# Editing an antibody against a universal stress protein

The target is a universal stress protein from Syntrophobacteraceae, possibly a single domain of it: MIQRILVAFRFSQAAMAALKMAAHLARVHGARLQVFHALDYRLLHPQTPDERVLQMTREAEERFTRECRPLLEGVWHYGFNCWEADPAVEVVKLAEETRADLVVVGCHQVGDRPGITRLGMIGITIAQTAPCSVLLVPCPREPKEASSP

The starting binder is an antibody Fv: VH: DVQLQESGPSLVKPSQTLSLTCSVTGDSIFEYFISWIRKFPGNRLEYMGFVLPTGIARYNPSLKSRISITRDTSKNQYYLDLNSVTTEDTATYYCANSRLAYWGQGTLVTVSA VL: DIVLTQSPATLSVTPGNSVSLSCRASQSRGNELHWYQQKSHESPRLLIKYAERRMSGIPSRFSGSGSGTDFTLSINSVETEDFGMYFCQQGRRPSKTFGGGTKLEIK

Co-folded model of the target and the binder:
Amino acid sequence: MIQRILVAFRFSQAAMAALKMAAHLARVHGARLQVFHALDYRLLHPQTPDERVLQMTREAEERFTRECRPLLEGVWHYGFNCWEADPAVEVVKLAEETRADLVVVGCHQVGDRPGITRLGMIGITIAQTAPCSVLLVPCPREPKEASSP
Amino acid sequence: DVQLQESGPSLVKPSQTLSLTCSVTGDSIFEYFISWIRKFPGNRLEYMGFVLPTGIARYNPSLKSRISITRDTSKNQYYLDLNSVTTEDTATYYCANSRLAYWGQGTLVTVSA
Amino acid sequence: DIVLTQSPATLSVTPGNSVSLSCRASQSRGNELHWYQQKSHESPRLLIKYAERRMSGIPSRFSGSGSGTDFTLSINSVETEDFGMYFCQQGRRPSKTFGGGTKLEIK
Repeated sequence: MIQRILVAFRFSQAAMAALKMAAHLARVHGARLQVFHALDYRLLHPQTPDERVLQMTREAEERFTRECRPLLEGVWHYGFNCWEADPAVEVVKLAEETRADLVVVGCHQVGDRPGITRLGMIGITIAQTAPCSVLLVPCPREPKEASSP
Repeated sequence: DVQLQESGPSLVKPSQTLSLTCSVTGDSIFEYFISWIRKFPGNRLEYMGFVLPTGIARYNPSLKSRISITRDTSKNQYYLDLNSVTTEDTATYYCANSRLAYWGQGTLVTVSA
Repeated sequence: DIVLTQSPATLSVTPGNSVSLSCRASQSRGNELHWYQQKSHESPRLLIKYAERRMSGIPSRFSGSGSGTDFTLSINSVETEDFGMYFCQQGRRPSKTFGGGTKLEIK
């Protein structure tokens, strides 16, 4: 039974596809939706001031409100959180803490072959260590150039 | 800025319920995980538990049947209730954000007859 | 649960000298171990996150190292304002989150 969905989110096309799928499932099941965006601590300058990290968190919250909240219409209960973390580790912790039934992660399509997708190191770690089912959502394929006659 | 401030009684009698409030200034729409931590007179820190954005709380097993952590999102307030206190519950009580980077000033609670 | 063991329990030092404080985890932590300072009458202050990343505003004489199970906080040329308690911390699991602490005191 799906009652609590956690989305491992970043502002990317693949993650938007994952969010849309998670929102659909949340509507169908009446599930609570939690969206988490990690500010990956490995990508921040070691001396980044706390004030800057808080600013980045607020910028993410504003961006989520602007770009993503329209996708969540009809979702009974949802939240968005963003903070500095190790992304995969933090998603697994949140899944345990929220008693998530499902973690949703986006995948990238690799190359030009249909059906070939690549799960990055973050997604691999989540799939291997999550305490619940993991749903992998492929990014919609960019349209290819029309075939030459 | 995020600011946290604990409030509540400084003296509680044994067997009573200790009730504290954490007031958070800042974001009401994007909820922080709020944690409660206490420091005993011997300088040992104990992580008591936290409440999630969904309202679900996780507790230190040593406190499991005595502790409740709740929230009122309309007031940006978070509450700690510790039932059936004894003198061993005498400590300074802190609330902190989920990253444990921002802590309240702490409130000393003495449990004494 | 993961146990954090800090040593020594008390460390007496003359200002100007350098010290190292140890934190050992009963299971591997990777880099997810954090260091806090608590001076008398103050709230804990986060010094080092993720084993080695010094927080903004923390003097460069503080440094962290280690990974896995063995972690060290180093203080080069201890100053009088550095005396107090130091804790290691393993995230936010509700049990055994903090080590027992090391008290840094004047010799």

Binder residues are marked HC (heavy chain) or LC (light chain), and numbering is sequential along each chain. The site spans target strands carrying Asn81, Trp83 and Glu84, a helix bearing Glu90, Lys93, Leu94 and Glu97, and the stretch from Tyr41 to Asp50. The antibody meets it mainly through its CDR loops, H1 to H3 and L1 to L3.

Structures and effects on binding alike come from computation, not experiment. Each trial edits the best design so far, called the template, and is compared with it.

## 1. What does LC Lys49 to Arg do?

Prediction: The variant is expected to be a weaker binder. In the template, this framework lysine lies against target Glu84 and forms a salt bridge with it. Arginine keeps the charge, yet the variant cannot be placed reliably on the target, suggesting that side-chain length or shape matters too.

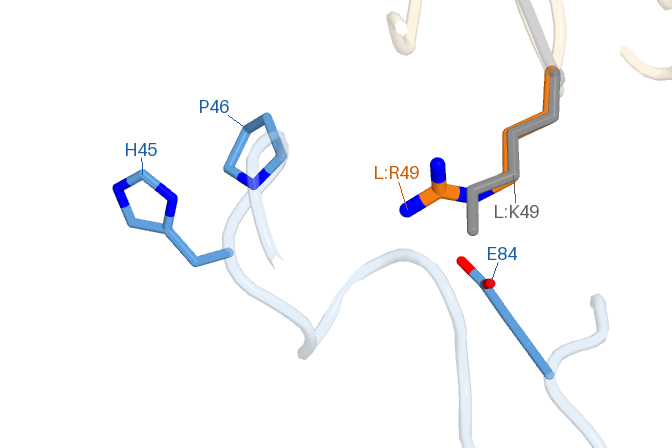
LC Lys49 to Arg, laid onto the template's pose, with the old side chain gray, the new one orange, and target His45, Pro46 and Glu84 blue. Here and below, any dashes link polar atoms that lie close in one sampled model; the text goes by what most predictions agree on, which may be fewer bonds.

## 2. How does HC Tyr102 to Leu fare?

Prediction: The modelled interaction is about the same, and the template stays. This H3 tyrosine only grazes target Asp50 and Leu54, and leucine makes no lasting contact. Elsewhere, salt bridges are traded: HC Arg99 gains one to target Glu84, for example, while HC Asp27 loses one to target Arg58.

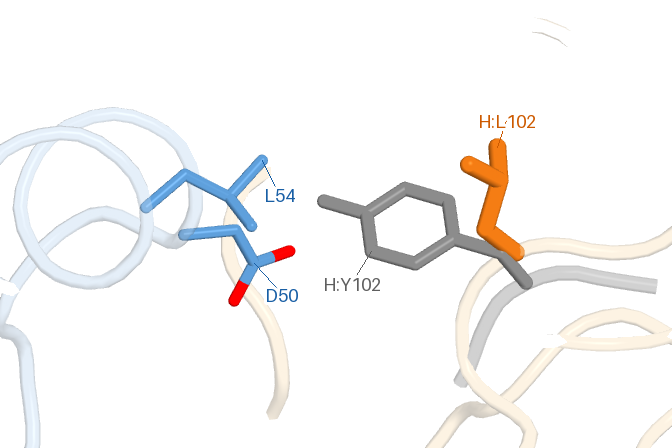
HC Tyr102 to Leu, with target Asp50 and Leu54.

## 3. What follows from LC Arg53 to Leu?

Prediction: The edit is predicted to weaken binding greatly. This L2 arginine hydrogen-bonds to the backbone of target Tyr41 and Leu44 and rests against Tyr41 and Pro46. Leucine's side chain cannot donate hydrogen bonds, which may be why no dependable pose emerges.

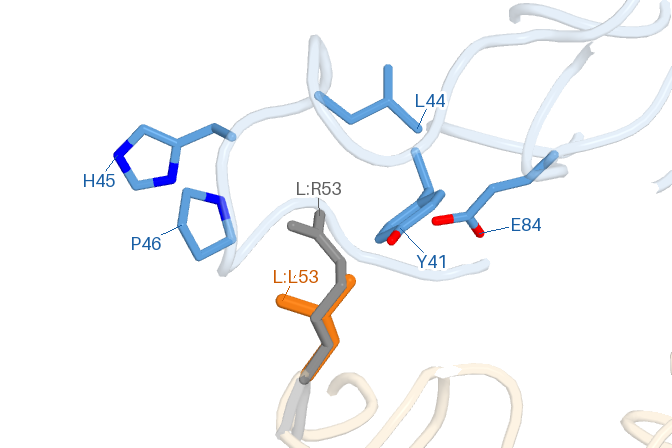
LC Arg53 to Leu, with target Tyr41, Leu44 and Pro46.

## 4. What about HC Phe30 to Thr with LC Glu32 to Gln?

Prediction: This is a far poorer predicted binder, with no trustworthy pose. In the template, HC Phe30 in H1 leans on target Glu61, while LC Glu32 in L1 forms a salt bridge with target Lys93, close to the like-charged Glu90. Losing the ring, the bridge or both could be responsible.

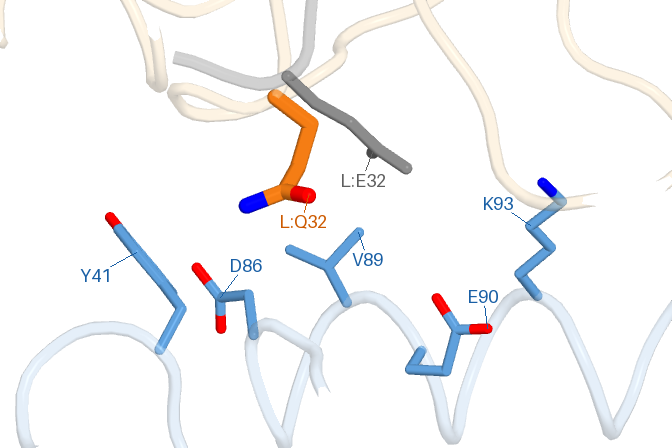
LC Glu32 to Gln, with target Glu90 and Lys93.

## 5. What does LC Ser56 to Ile change?

Prediction: The modelled interaction gets weaker. The small L2 serine sits against Pro49 in a target loop. Isoleucine may be too bulky there, although the variant's placement is too uncertain to tell.

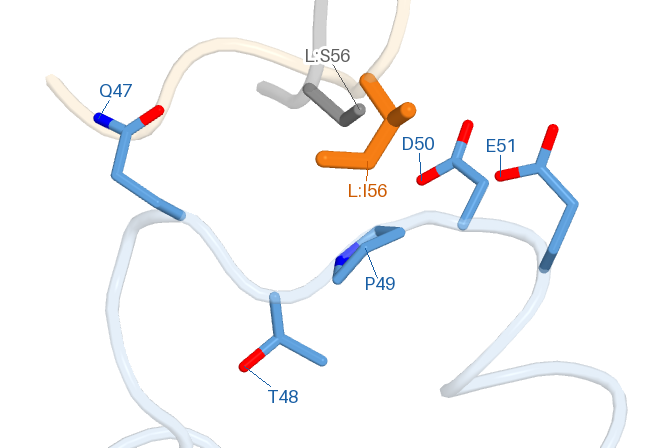
LC Ser56 to Ile, with target Thr48, Pro49 and Asp50.

## 6. How do HC Arg58 to Asn and LC Lys49 to Asn fare together?

Prediction: The pair is expected to reduce affinity sharply. HC Arg58 in H2 only brushes target Glu96 and Glu97, whereas LC Lys49 pairs with target Glu84. The variant has no reliable pose. Both edits remove positive charge near acidic residues, a plausible cost that cannot be assigned to either alone.

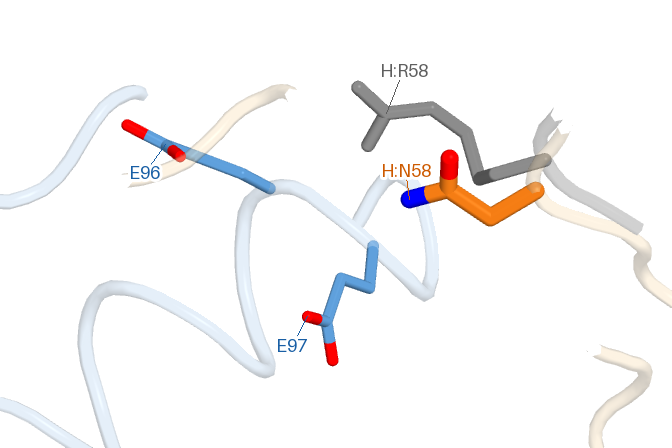
HC Arg58 to Asn, laid onto the template's pose, with target Glu96 and Glu97.

## 7. What happens with LC Tyr50 to Val?

Prediction: Valine makes a poorer predicted binder. This L2 tyrosine lies against target Tyr41. A short, branched side chain probably cannot replace that aromatic contact, though there is no firm pose to confirm it.

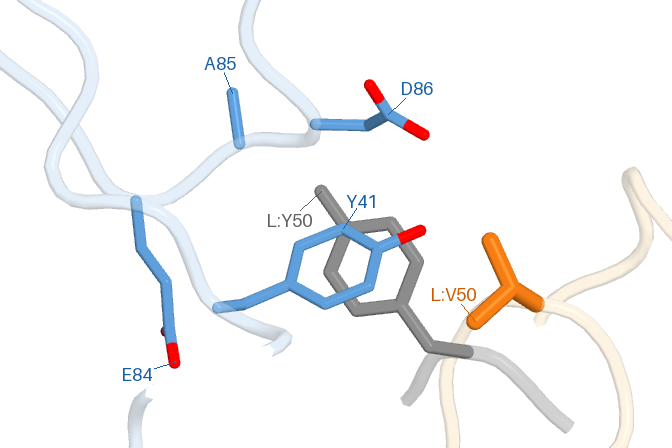
LC Tyr50 to Val, with target Tyr41, Glu84 and Asp86.

## 8. What comes of HC Tyr102 to Lys plus LC Ser56 to Gln?

Prediction: Together they are predicted to weaken binding. Lysine replaces a ring at the fringe of target Asp50 and Leu54, and glutamine lengthens the side chain next to target Pro49. No convincing pose results, so contacts cannot show which edit is costly.

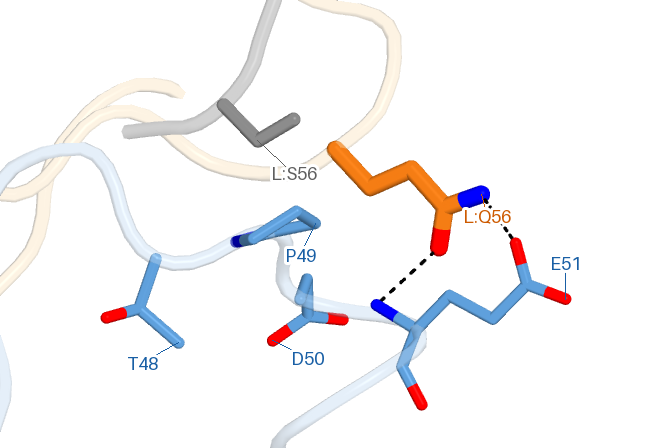
LC Ser56 to Gln, with target Pro49, Asp50 and Glu51.

## 9. What about HC Tyr102 to Ile with LC Tyr50 to Trp?

Prediction: This variant is expected to be a weaker binder, and its placement is uncertain. HC Tyr102 hardly engages the target and tolerates leucine, so suspicion falls on the larger ring facing target Tyr41. That remains an inference, since neither edit is tried alone.

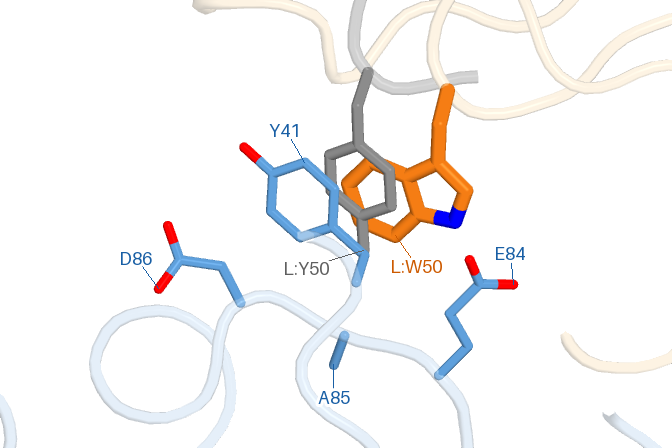
LC Tyr50 to Trp, with target Tyr41, Glu84 and Asp86.

## 10. How does LC Arg53 to Ser fare?

Prediction: The edit is expected to reduce affinity. Serine can form hydrogen bonds, but it is probably too short to reach the backbone of target Tyr41 and Leu44 as arginine does. As with leucine, the variant finds no settled pose.

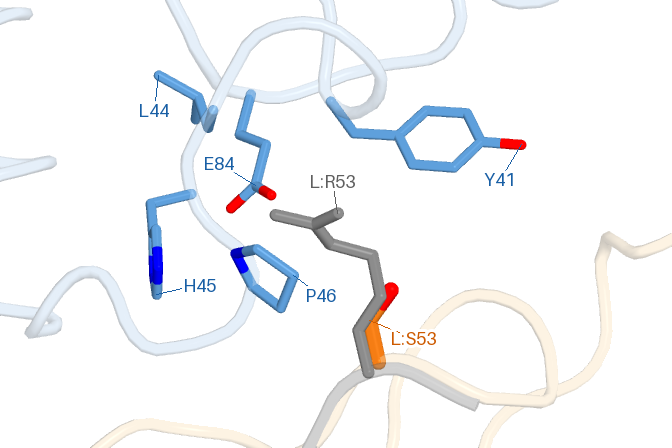
LC Arg53 to Ser, laid onto the template's pose, with target Tyr41, Leu44 and Pro46.

## 11. What does HC Ser98 to Tyr do?

Prediction: The modelled interaction gets much stronger, and this design becomes the template. The H3 serine scarcely reaches target Trp83. Tyrosine nestles against target Trp83, Lys93, Leu94 and Glu97, and hydrogen-bonds to Glu97. Its ring appears to fill space between strand and helix, while its hydroxyl suits the acidic rim. HC Phe33 also gains contact with target Asn81.

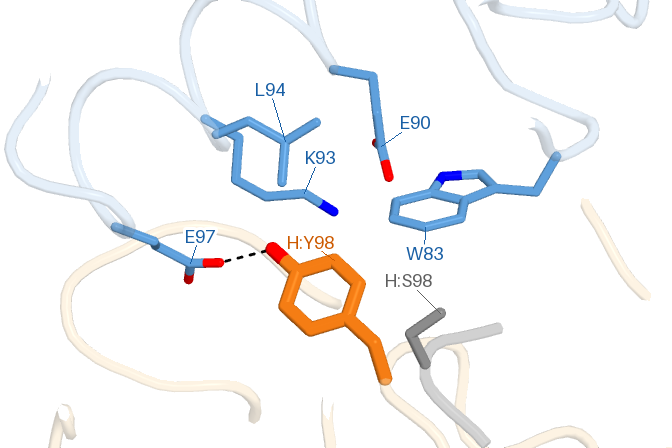
HC Ser98 to Tyr, with target Trp83, Lys93, Leu94 and Glu97.

## 12. What follows from LC Ser56 to Val?

Prediction: The result is a far poorer predicted binder. Valine keeps serine's contact with target Pro49 and adds Asp50, so contacts alone do not explain the drop. Perhaps a greasy group beside that carboxylate is unfavorable. A preference for a small polar residue would fit the isoleucine and glutamine trials too.

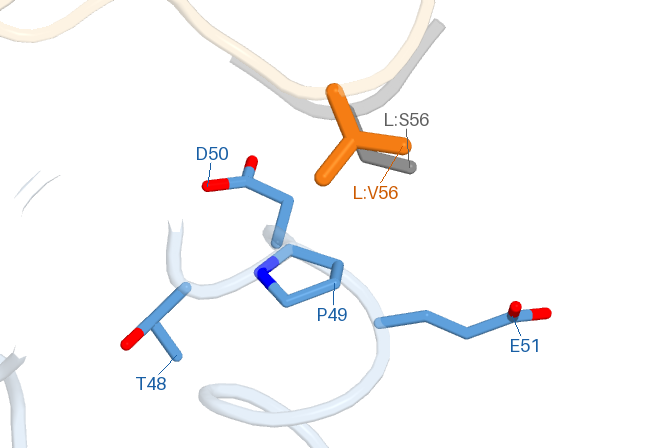
LC Ser56 to Val, with target Pro49 and Asp50.

## 13. What does HC Ile56 to Asp change?

Prediction: Expected affinity is essentially unchanged, and the edit is not kept. This H2 isoleucine skims target Arg4 and Thr98. Aspartate could in principle pair with Arg4, but it makes only glancing contact and no salt bridge. A few contacts shift elsewhere without net benefit.

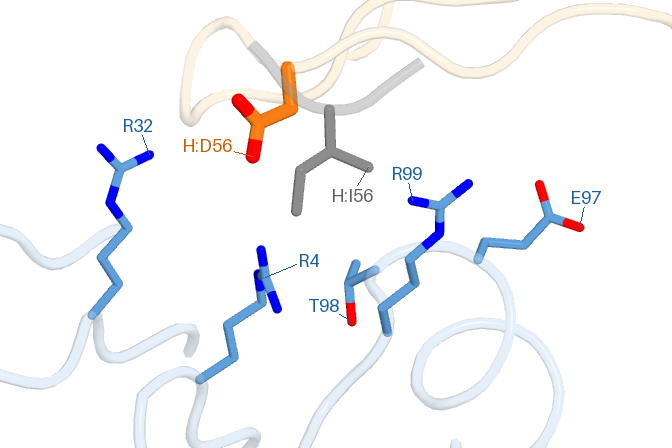
HC Ile56 to Asp, with target Arg4 and Thr98.

## 14. How do HC Thr54 to Phe and HC Ala101 to Arg fare together?

Prediction: The pair is predicted to strengthen binding, and both edits enter the template. In H2, threonine touches target Arg32, while phenylalanine also reaches His77 and Tyr78. In H3, alanine has no stable partner, while arginine forms a salt bridge with target Asp50. Among other shifts, LC Arg54 gains a backbone hydrogen bond to target Gln47. Broader packing, charge pairing or both may account for the gain.

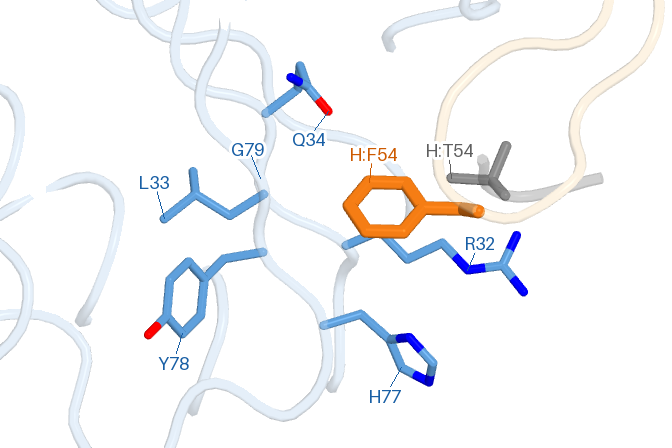
HC Thr54 to Phe, with target Arg32, His77 and Tyr78.

## 15. What happens with HC Phe54 to Met?

Prediction: The modelled interaction holds about level, so phenylalanine stays. Methionine still lies against target Arg32 and His77, losing Tyr78 but adding a backbone hydrogen bond to Arg32. An aromatic ring therefore seems optional here.

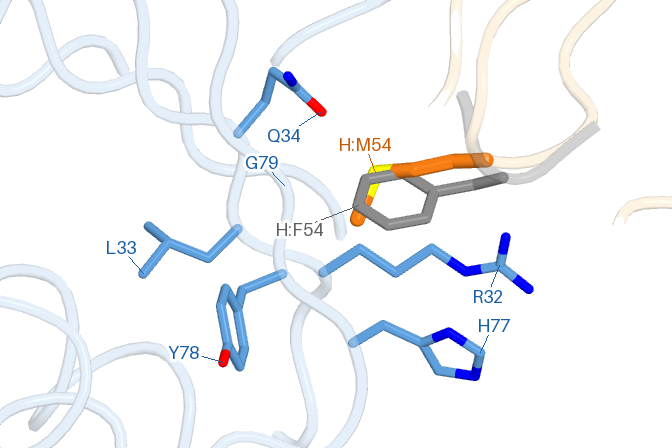
HC Phe54 to Met, with target Arg32, His77 and Tyr78.

## 16. What comes of HC Pro53 to Phe?

Prediction: The edit is expected to enhance affinity, and it is carried forward. This H2 proline makes only faint contact with target Gln34 and Asn81. Phenylalanine presses against target Gln34, Leu94 and Thr98, probably covering surface that proline cannot reach. HC Ile56 also settles against target Thr98, while HC Phe33 loses contact with target Leu94.

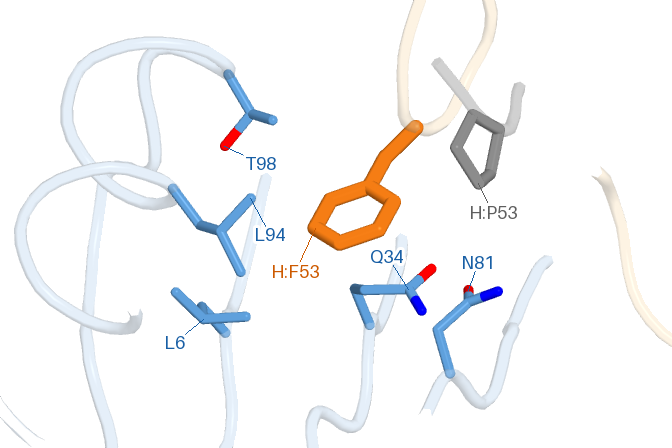
HC Pro53 to Phe, with target Gln34, Leu94 and Thr98.

## The resulting design

The best design overall comes from trial 16: VH: DVQLQESGPSLVKPSQTLSLTCSVTGDSIFEYFISWIRKFPGNRLEYMGFVLFFGIARYNPSLKSRISITRDTSKNQYYLDLNSVTTEDTATYYCANYRLRYWGQGTLVTVSA VL: DIVLTQSPATLSVTPGNSVSLSCRASQSRGNELHWYQQKSHESPRLLIKYAERRMSGIPSRFSGSGSGTDFTLSINSVETEDFGMYFCQQGRRPSKTFGGGTKLEIK

It carries HC Pro53 to Phe, HC Thr54 to Phe, HC Ser98 to Tyr and HC Ala101 to Arg. It is a far better predicted binder than the start, and its interface is modelled with confidence.

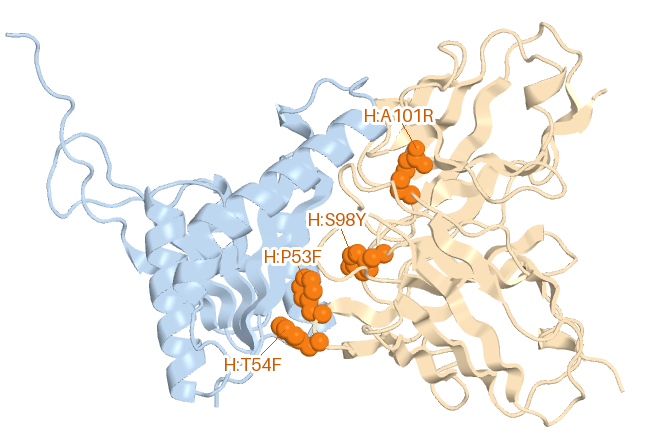
The whole final complex, with the target pale blue, the binder pale orange and the side chains that differ from the start as orange spheres.

## What this target wants from a binder

The predictions favor large side chains where the target's strands meet the helix around Leu94. The clearest case is HC Tyr98, which combines packing against target Trp83 and Leu94 with a hydrogen bond to Glu97. HC Phe53 helps nearby. HC Phe54 and HC Arg101 are favored as a pair, supplying bulk against target Arg32 and His77 and a positive charge for target Asp50. Methionine serves about as well at HC position 54, while leucine at HC 102 and aspartate at HC 56 make little difference.

On the light chain, the predictions favor keeping LC Lys49 for target Glu84, LC Tyr50 against target Tyr41, the long hydrogen-bond donor LC Arg53 for the backbone there, and small, polar LC Ser56 beside target Pro49. They argue against shortening LC Arg53, placing branched hydrophobic residues at LC position 56, or removing HC Phe30 and LC Glu32 together. Even a swap that preserves charge, LC Lys49 to Arg, is predicted to weaken binding.